# Side-chain swaps in a nanobody against a DUF2141 protein

The target was a DUF2141 domain-containing protein from Alteromonadales.

Target sequence: MNKLQGLMFASMTLMATAAVADEGHELTVVVTGVSSAEGNIRAVLCQEDEQFPNVCEIRQVVPAAEGTVKIVFPDIPAGEYAFAAFHDANDDQRLNFSQNGMPAEGLIFSQDAMGRMGPPNFQDSAFELTDDQRILAAARYFE

Starting nanobody, numbered sequentially along the chain: DVQLQASGGGSVQAGGSLRLSCVASQNLSIFSALGWYRQVPGSQRERVALIYGDDTLYAGSVEGRFTISRDNAKNSIYLQMNNLKPEDSAVYYCRAYRGRIYWGQGTQVTVSS

Folding the sequences together gives this model.
């Protein structure tokens, strides 16, 4: 008459809704060595499947301050990321270059990464975000 | 605040097509990025497609088959999914970015062989 004896296994279908609530973490990047308070610091937080450092979804813009600037990225899923930023001192929203092809504005990369023949790649800058976290990155200025 | 409402999921046979829609409660121009993500149970959500400015990015597994688009007048983004495969079965989410991440509710896509 009743075939509900195996009903306890049927309850396991609820696992399909274990749509993991997106547990986000706060990342604070402490940028040191900022040369002036002019303009803004424009930052990206990229994943490997994006186009580091130019085409990435997660961004922040904060006012520049001489010395140290904190950049906060709220609610970021756990994973591997790379951070890049530039000090947009003239506030034109572009990374400017000097006549010799060197960056004309301060650059910041996570892991204080340096490229060998250009900007660092994602792997050189990569770090893991697993919980609320603070990282340091130094601004570097070129002539 | 920001609300995103996704729709258009369903069941389809392999080789078929679906079009997902996501309606935002605010003008799309306030977002610096708009995209679609998908999740298979037991895995993290993965990016399927992203609009950032004039640029678009696609996951390699969907490139050439899926097209993301937007209609600013309707505050909507779309995902046209062609030549669907069983491995495309997932819950699909729209996502928008403005200083933080905003998620839509998921819509189930099921592709049977």
């Amino acid at each position: 008459m009743n075939k509900l004896q195996g009903l306890m296994f049927a309850s396991m279908t609820l696992m399909a809704t274990a749509a993991v609530a997106d547990e986000g973490h706060e990342l604070t990047v402490v940028v040191t060595g900022v040369s002036s308070a002019e303009g803004n610091i424009r930052a990206v937080l990229c994943q490997e499947d994006e186009q580091f450092p130019n085409v990435c979804e997660i961004r922040q813009v904060v006012p520049a301050a001489e010395g140290t600037v904190k950049i906060v990225f709220p609610d970021i899923p756990a994973g591997e990321y790379a951070f890049a930023a530039f000090h947009d001192a003239n506030d034109d929203q572009r990374l400017n270059f000097s006549q010799n092809g060197m960056p004309a504005e301060g650059l910041i990369f996570s892991q204080d990464a340096m490229g060998r023949m250009g900007p660092p790649n994602f792997q050189d800058s990569a770090f893991e975000l697993t919980d609320d976290q603070r990282i340091l990155a130094a601004a570097r200025y070129f002539e | 605040d920001v609300q995103l409402q996704a729709s258009g999921g369903g069941s389809v046979q392999a080789g078929g097509s679906l079009r997902l829609s996501c309606v935002a409660s605010q003008n799309l121009s306030i977002f610096s990025a708009l995209g679609w993500y998908r999740q298979v149970p037991g895995s993290q959500r993965e990016r399927v497609a992203l609009i950032y400015g004039d640029d678009t990015l696609y996951a390699g597994s969907v490139e050439g088959r899926f097209t993301i688009s937007r209609d600013n007048a309707k505050n909507s983004i779309y995902l046209q999914m062609n030549n669907l495969k069983p491995e495309d079965s997932a819950v699909y989410y729209c996502r928008a970015y403005r200083g933080r991440i905003y998620w839509g509710q998921g819509t189930q896509v099921t592709v049977s062989s």

All structures and binding changes were predicted by computer, and none was measured in the lab.

## Asp55 to Asn and Arg95 to Thr

Against the starting design, the variant with Asp55 to Asn and Arg95 to Thr lost on predicted affinity. In the binder, Asp55 of CDR2 had rested against target Val55, and Arg95 of CDR3 had formed a salt bridge with target Glu57. The variant could not be placed reliably on the target. Losing the charge pair was a plausible cause, though neither swap was tested alone.

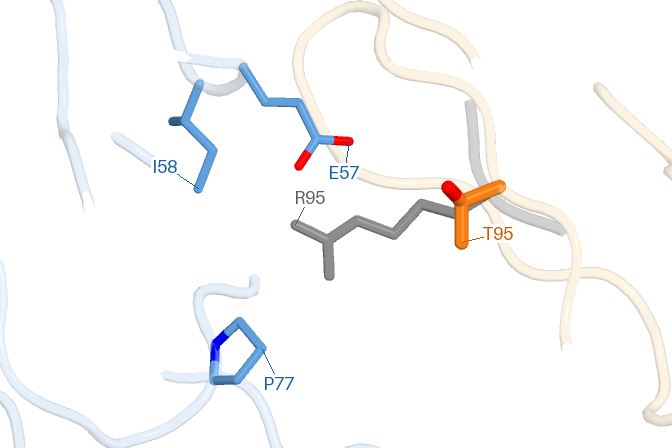
Arg95 to Thr, overlaid on the earlier pose, with the old side chain gray, the new one orange and target Glu57, Ile58 and Pro77 blue. Only one of the repeated predictions is pictured each time, with dashes for its possible hydrogen bonds; the description keeps to bonds found in a majority of the models.

## Asp55 to Val and Ile101 to Phe

For Asp55 to Val with Ile101 to Phe, the predicted call was better binding. In CDR3, Ile101 had touched target Pro77, whereas the larger Phe ring lay against target Glu57, Ile58 and Asp75. The binder's new Val55 met target Gln51 and removed a negative charge near an acidic surface. Either swap might have helped, even though binder Tyr37 lost its hydrogen bond to target Glu57 and binder Arg47 its salt bridge to target Glu50. This variant became the incumbent, the design on which further swaps were made.

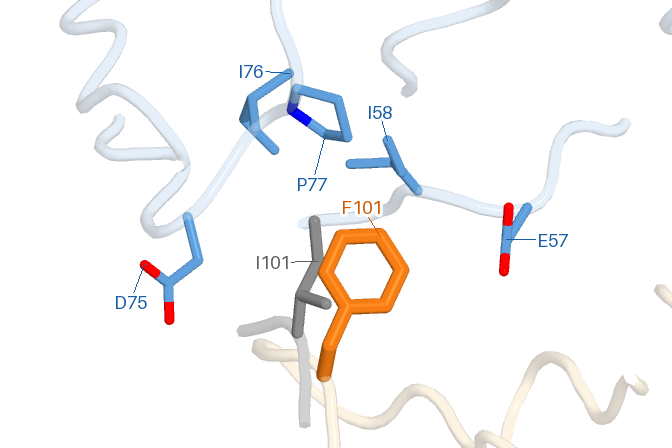
Ile101 to Phe, with target Glu57, Ile58, Asp75 and Pro77.

## Leu50 to Ile

With Leu50 to Ile, predicted binding weakened sharply. This CDR2 leucine had sat against target Glu57, and the variant had no dependable binding pose. Isoleucine is the same size but branches closer to the backbone, so shape probably mattered here.

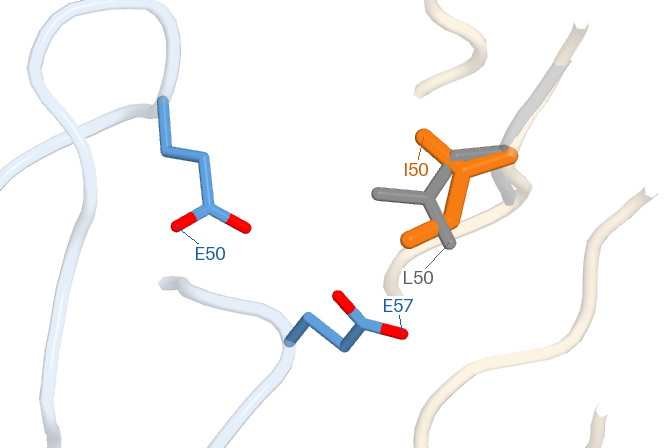
Leu50 to Ile, overlaid on the earlier pose, with target Glu50 and Glu57.

## Arg95 to Tyr

The call for Arg95 to Tyr was that predicted binding fell steeply. Tyrosine cannot replace arginine's salt bridge to target Glu57, and the modelled complex became uncertain. Together with the earlier threonine variant, this suggested that the position needed its positive charge.

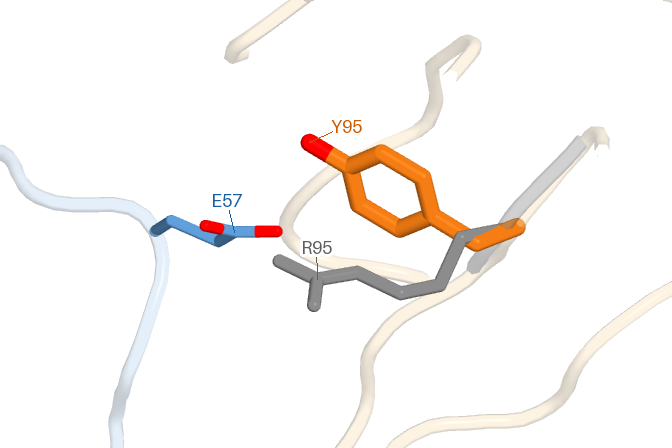
Arg95 to Tyr, overlaid on the earlier pose, with target Glu57.

## Leu50 to Met and Tyr97 to Phe

Carrying Leu50 to Met and Tyr97 to Phe, the modelled complex appeared far less stable than the incumbent. Binder Leu50 had contacted target Glu57, while Tyr97 in CDR3 had lain along target Glu57, Ile58 and Arg59 and hydrogen-bonded to the Arg59 backbone. No trustworthy pose emerged, and the effects of the flexible methionine and the missing hydroxyl could not be separated.

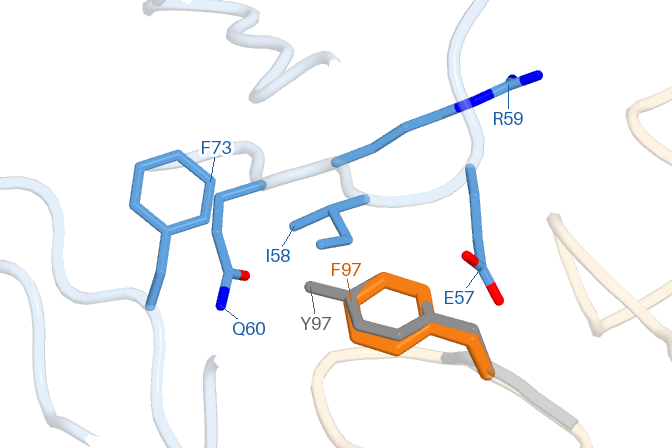
Tyr97 to Phe, overlaid on the earlier pose, with target Glu57, Ile58 and Arg59.

## Leu57 to Ala and Gly99 to Ala

The computed effect of Leu57 to Ala with Gly99 to Ala on binding was strongly negative. Leu57 in CDR2 had leaned on target Asp49, but the shorter alanine made no consistent contact. In CDR3, Ala99 kept glycine's backbone hydrogen bond to target Gln60. Lost packing was one possible cause and reduced loop flexibility another, and contacts also shifted elsewhere.

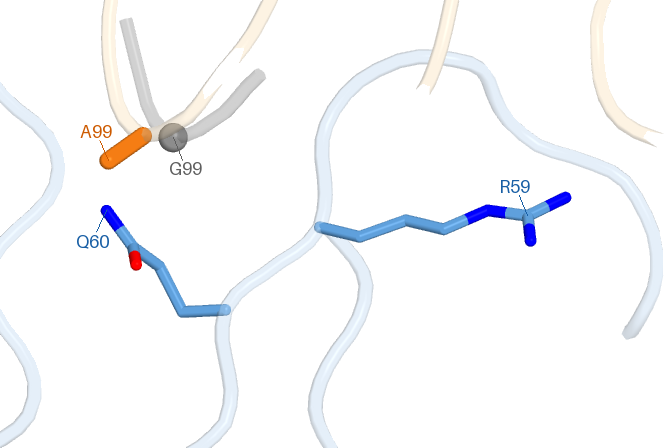
Gly99 to Ala, with target Arg59 and Gln60.

## Leu57 to Arg

Against the incumbent, the Leu57 to Arg variant lost on predicted affinity. Arginine stayed against target Asp49 and added a salt bridge to it. However, binder Tyr97 and Phe101 both lost contact with target Glu57, and binder Val55 left target Gln51. The new charge pair apparently did not repay that lost packing.

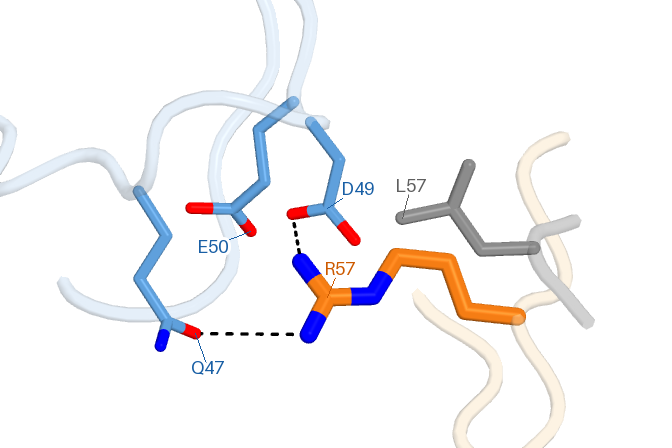
Leu57 to Arg, with target Gln47, Asp49 and Glu50.

## Ala33 to Val

For Ala33 to Val, the predicted call was much worse binding. The methyl group of Ala33, in CDR1, had nestled against target Glu57. With valine the binder's placement became unreliable, suggesting little room for a larger side chain.

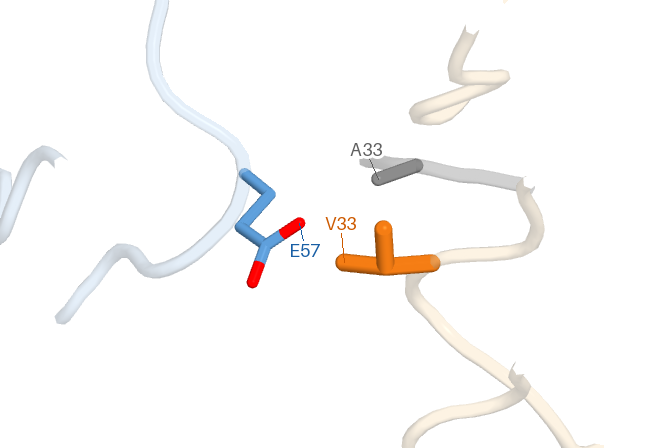
Ala33 to Val, with target Glu57.

## Tyr52 to Ile

With Tyr52 to Ile, predicted binding improved, and the swap was kept. This CDR2 tyrosine had touched target Glu50, Val55, Cys56 and Glu57 and hydrogen-bonded to the target's Gln51 backbone. Isoleucine retained only the packing against Val55, Cys56 and Glu57.

In the binder's framework, however, Tyr37 regained its hydrogen bond to target Glu57, and Arg47 its salt bridge to target Glu50. The smaller hydrophobic side chain may have let the binder settle better, although its Val55 and Leu57 each gave up a contact.

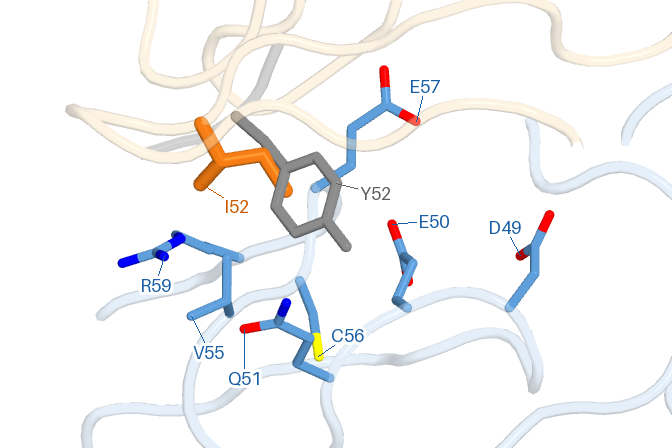
Tyr52 to Ile, with target Glu50, Gln51, Val55, Cys56 and Glu57.

## Phe101 to Trp

The call for Phe101 to Trp was that predicted binding went down. Tryptophan kept phenylalanine's contacts with target Glu57 and Ile58, hydrogen-bonded to Glu57 and also reached target Asp75, Ile76 and Pro77. These added contacts did not explain the loss.

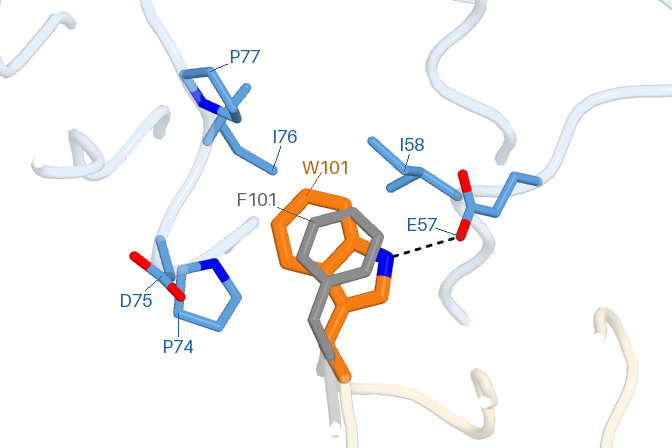
Phe101 to Trp, with target Glu57, Ile58, Asp75, Ile76 and Pro77.

## Ser32 to Asp

Carrying Ser32 to Asp, the modelled complex appeared about as stable as the incumbent. Ser32 in CDR1 had only grazed target Glu57 and Arg59. Aspartate made firmer contact with Arg59 but no salt bridge, despite their opposite charges. The incumbent kept its serine.

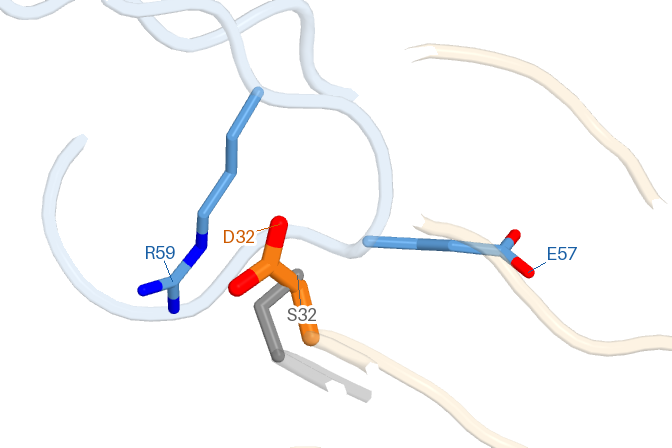
Ser32 to Asp, with target Glu57 and Arg59.

## Arg100 to Lys

The computed effect of Arg100 to Lys on binding was roughly neutral. Both side chains at this CDR3 position merely brushed target Pro74, so exchanging one positive residue for another probably disturbed little. Arginine stayed.

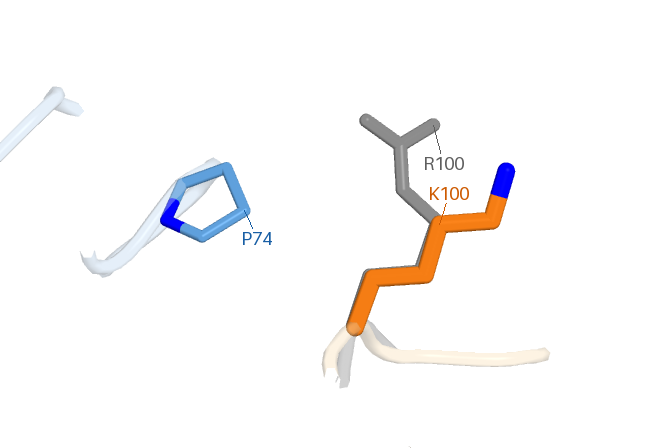
Arg100 to Lys, with target Pro74.

## Tyr97 to Trp

Against the incumbent, the Tyr97 to Trp variant won on predicted affinity and took its place. Tryptophan preserved the contacts with target Ile58 and Arg59, including the hydrogen bond to the Arg59 backbone, and traded target Glu57 for Ile76. Its broader ring probably suited the hydrophobic patch formed by those isoleucines.

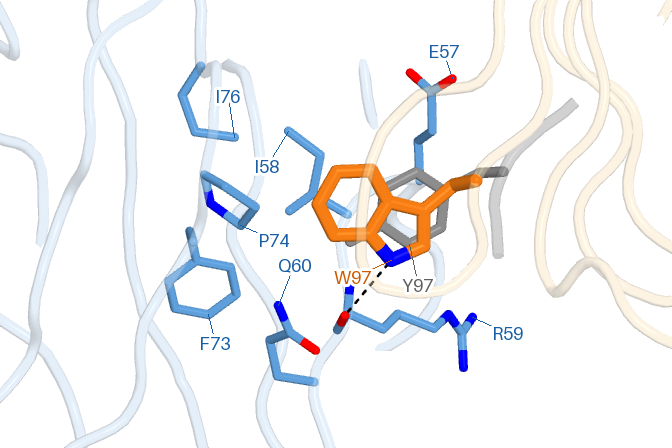
Tyr97 to Trp, with target Glu57, Ile58, Arg59 and Ile76.

## Ala33 to Pro

For Ala33 to Pro, the predicted call was much worse binding. Proline still touched target Glu57 and also reached Arg59, but binder Ile52 lost its contact with Glu57. As with valine, extra bulk may have crowded the site, and proline also constrains the backbone.

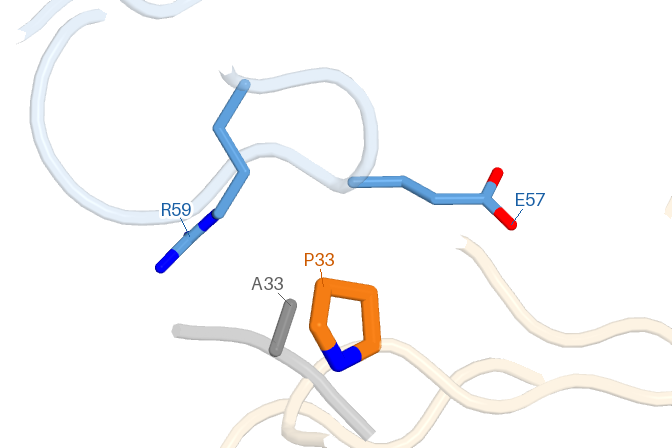
Ala33 to Pro, with target Glu57 and Arg59.

## Ala33 to Pro and Leu57 to Ile

With Ala33 to Pro and Leu57 to Ile, predicted binding weakened greatly. Proline again met target Glu57 and Arg59. Binder Leu57 had by then lain against target Glu50 and Gln51, and isoleucine kept only Glu50. Proline alone had caused a large predicted loss, so isoleucine offered no rescue, and its own effect remained unclear.

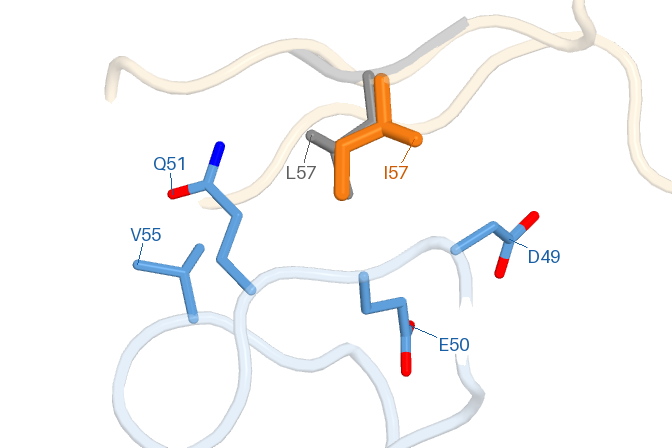
Leu57 to Ile, with target Asp49, Glu50, Gln51 and Val55.

## Phe101 to Ile

The call for Phe101 to Ile was that predicted binding dropped steeply. The restored starting residue touched target Pro77 instead of Glu57 and Ile58. Binder Arg47 lost its salt bridge to target Glu57, although binder Arg100 gained one to target Asp75. This reversal isolated the value of Phe101 in the incumbent, while that of Asp55 to Val remained untested.

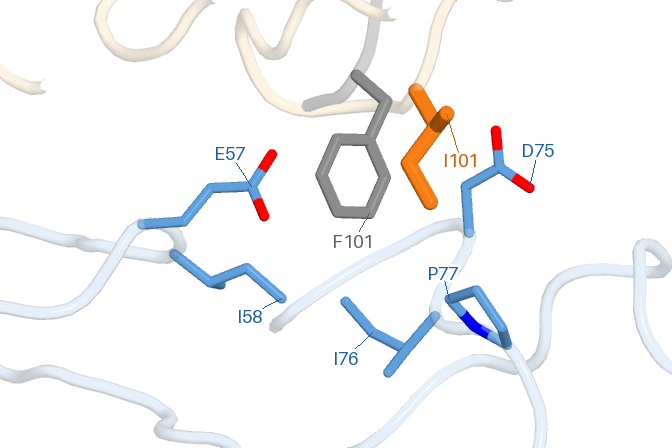
Phe101 to Ile, with target Glu57, Ile58, Asp75 and Pro77.

## Ile52 to Asn

Carrying Ile52 to Asn, the modelled complex appeared less stable than the incumbent. Asparagine stayed against target Val55 and hydrogen-bonded to the target's Arg59 and Cys56 backbone, but gave up isoleucine's packing against Cys56 and Glu57. As with tyrosine, hydrogen bonds here seemed to be worth less than a compact hydrophobic fit.

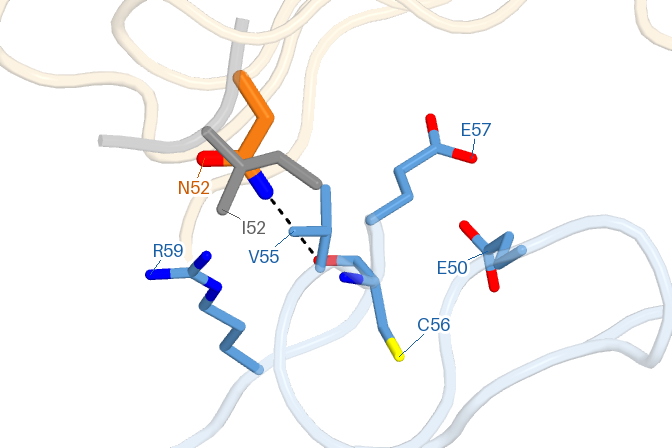
Ile52 to Asn, with target Val55, Cys56, Glu57 and Arg59.

## The resulting design

The best design carried Tyr52 to Ile, Asp55 to Val, Tyr97 to Trp and Ile101 to Phe. It was predicted to bind far better than the starting nanobody, and its interface was modelled with confidence.

Final sequence: DVQLQASGGGSVQAGGSLRLSCVASQNLSIFSALGWYRQVPGSQRERVALIIGDVTLYAGSVEGRFTISRDNAKNSIYLQMNNLKPEDSAVYYCRAWRGRFYWGQGTQVTVSS

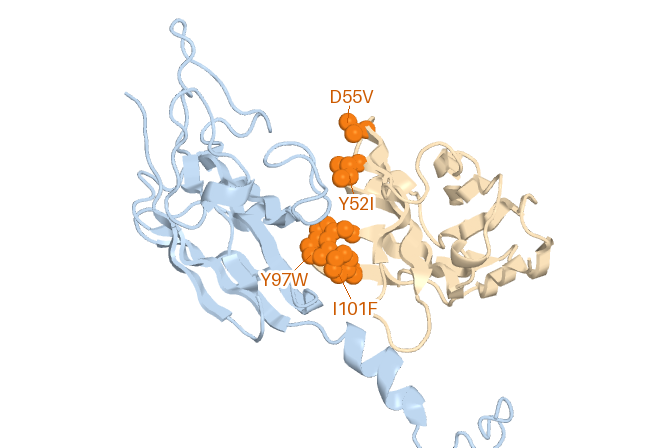
The final complex, with the target pale blue, the binder pale orange and side chains that differ from the start as orange spheres.

## What this target wants from a binder

The predictions favored a binder that closely surrounded target Glu57. Binder Arg47 and Arg95 supplied positive charge, Tyr37 a hydrogen bond, and Ala33, Leu50, Ile52 and Phe101 the packing. Binder Arg47 also paired with target Asp49 and Glu50, binder Arg45 paired with target Asp22, and the binder's Gly99 backbone hydrogen-bonded to target Gln60.

Among the binder side chains tried, the predictions preferred a small alanine at 33, leucine at 50 and 57, a compact hydrophobic isoleucine at 52 and arginine at 95. They also favored aromatic rings against target Ile58, with tryptophan at 97 but the smaller phenylalanine at 101. Binder positions 32 and 100 each tolerated the one swap tried.

The predictions argued against enlarging Ala33, changing the branching of Leu50 or removing the charge of Arg95. They also disfavored adding a hydrogen bond or salt bridge at the expense of packing around target Glu57.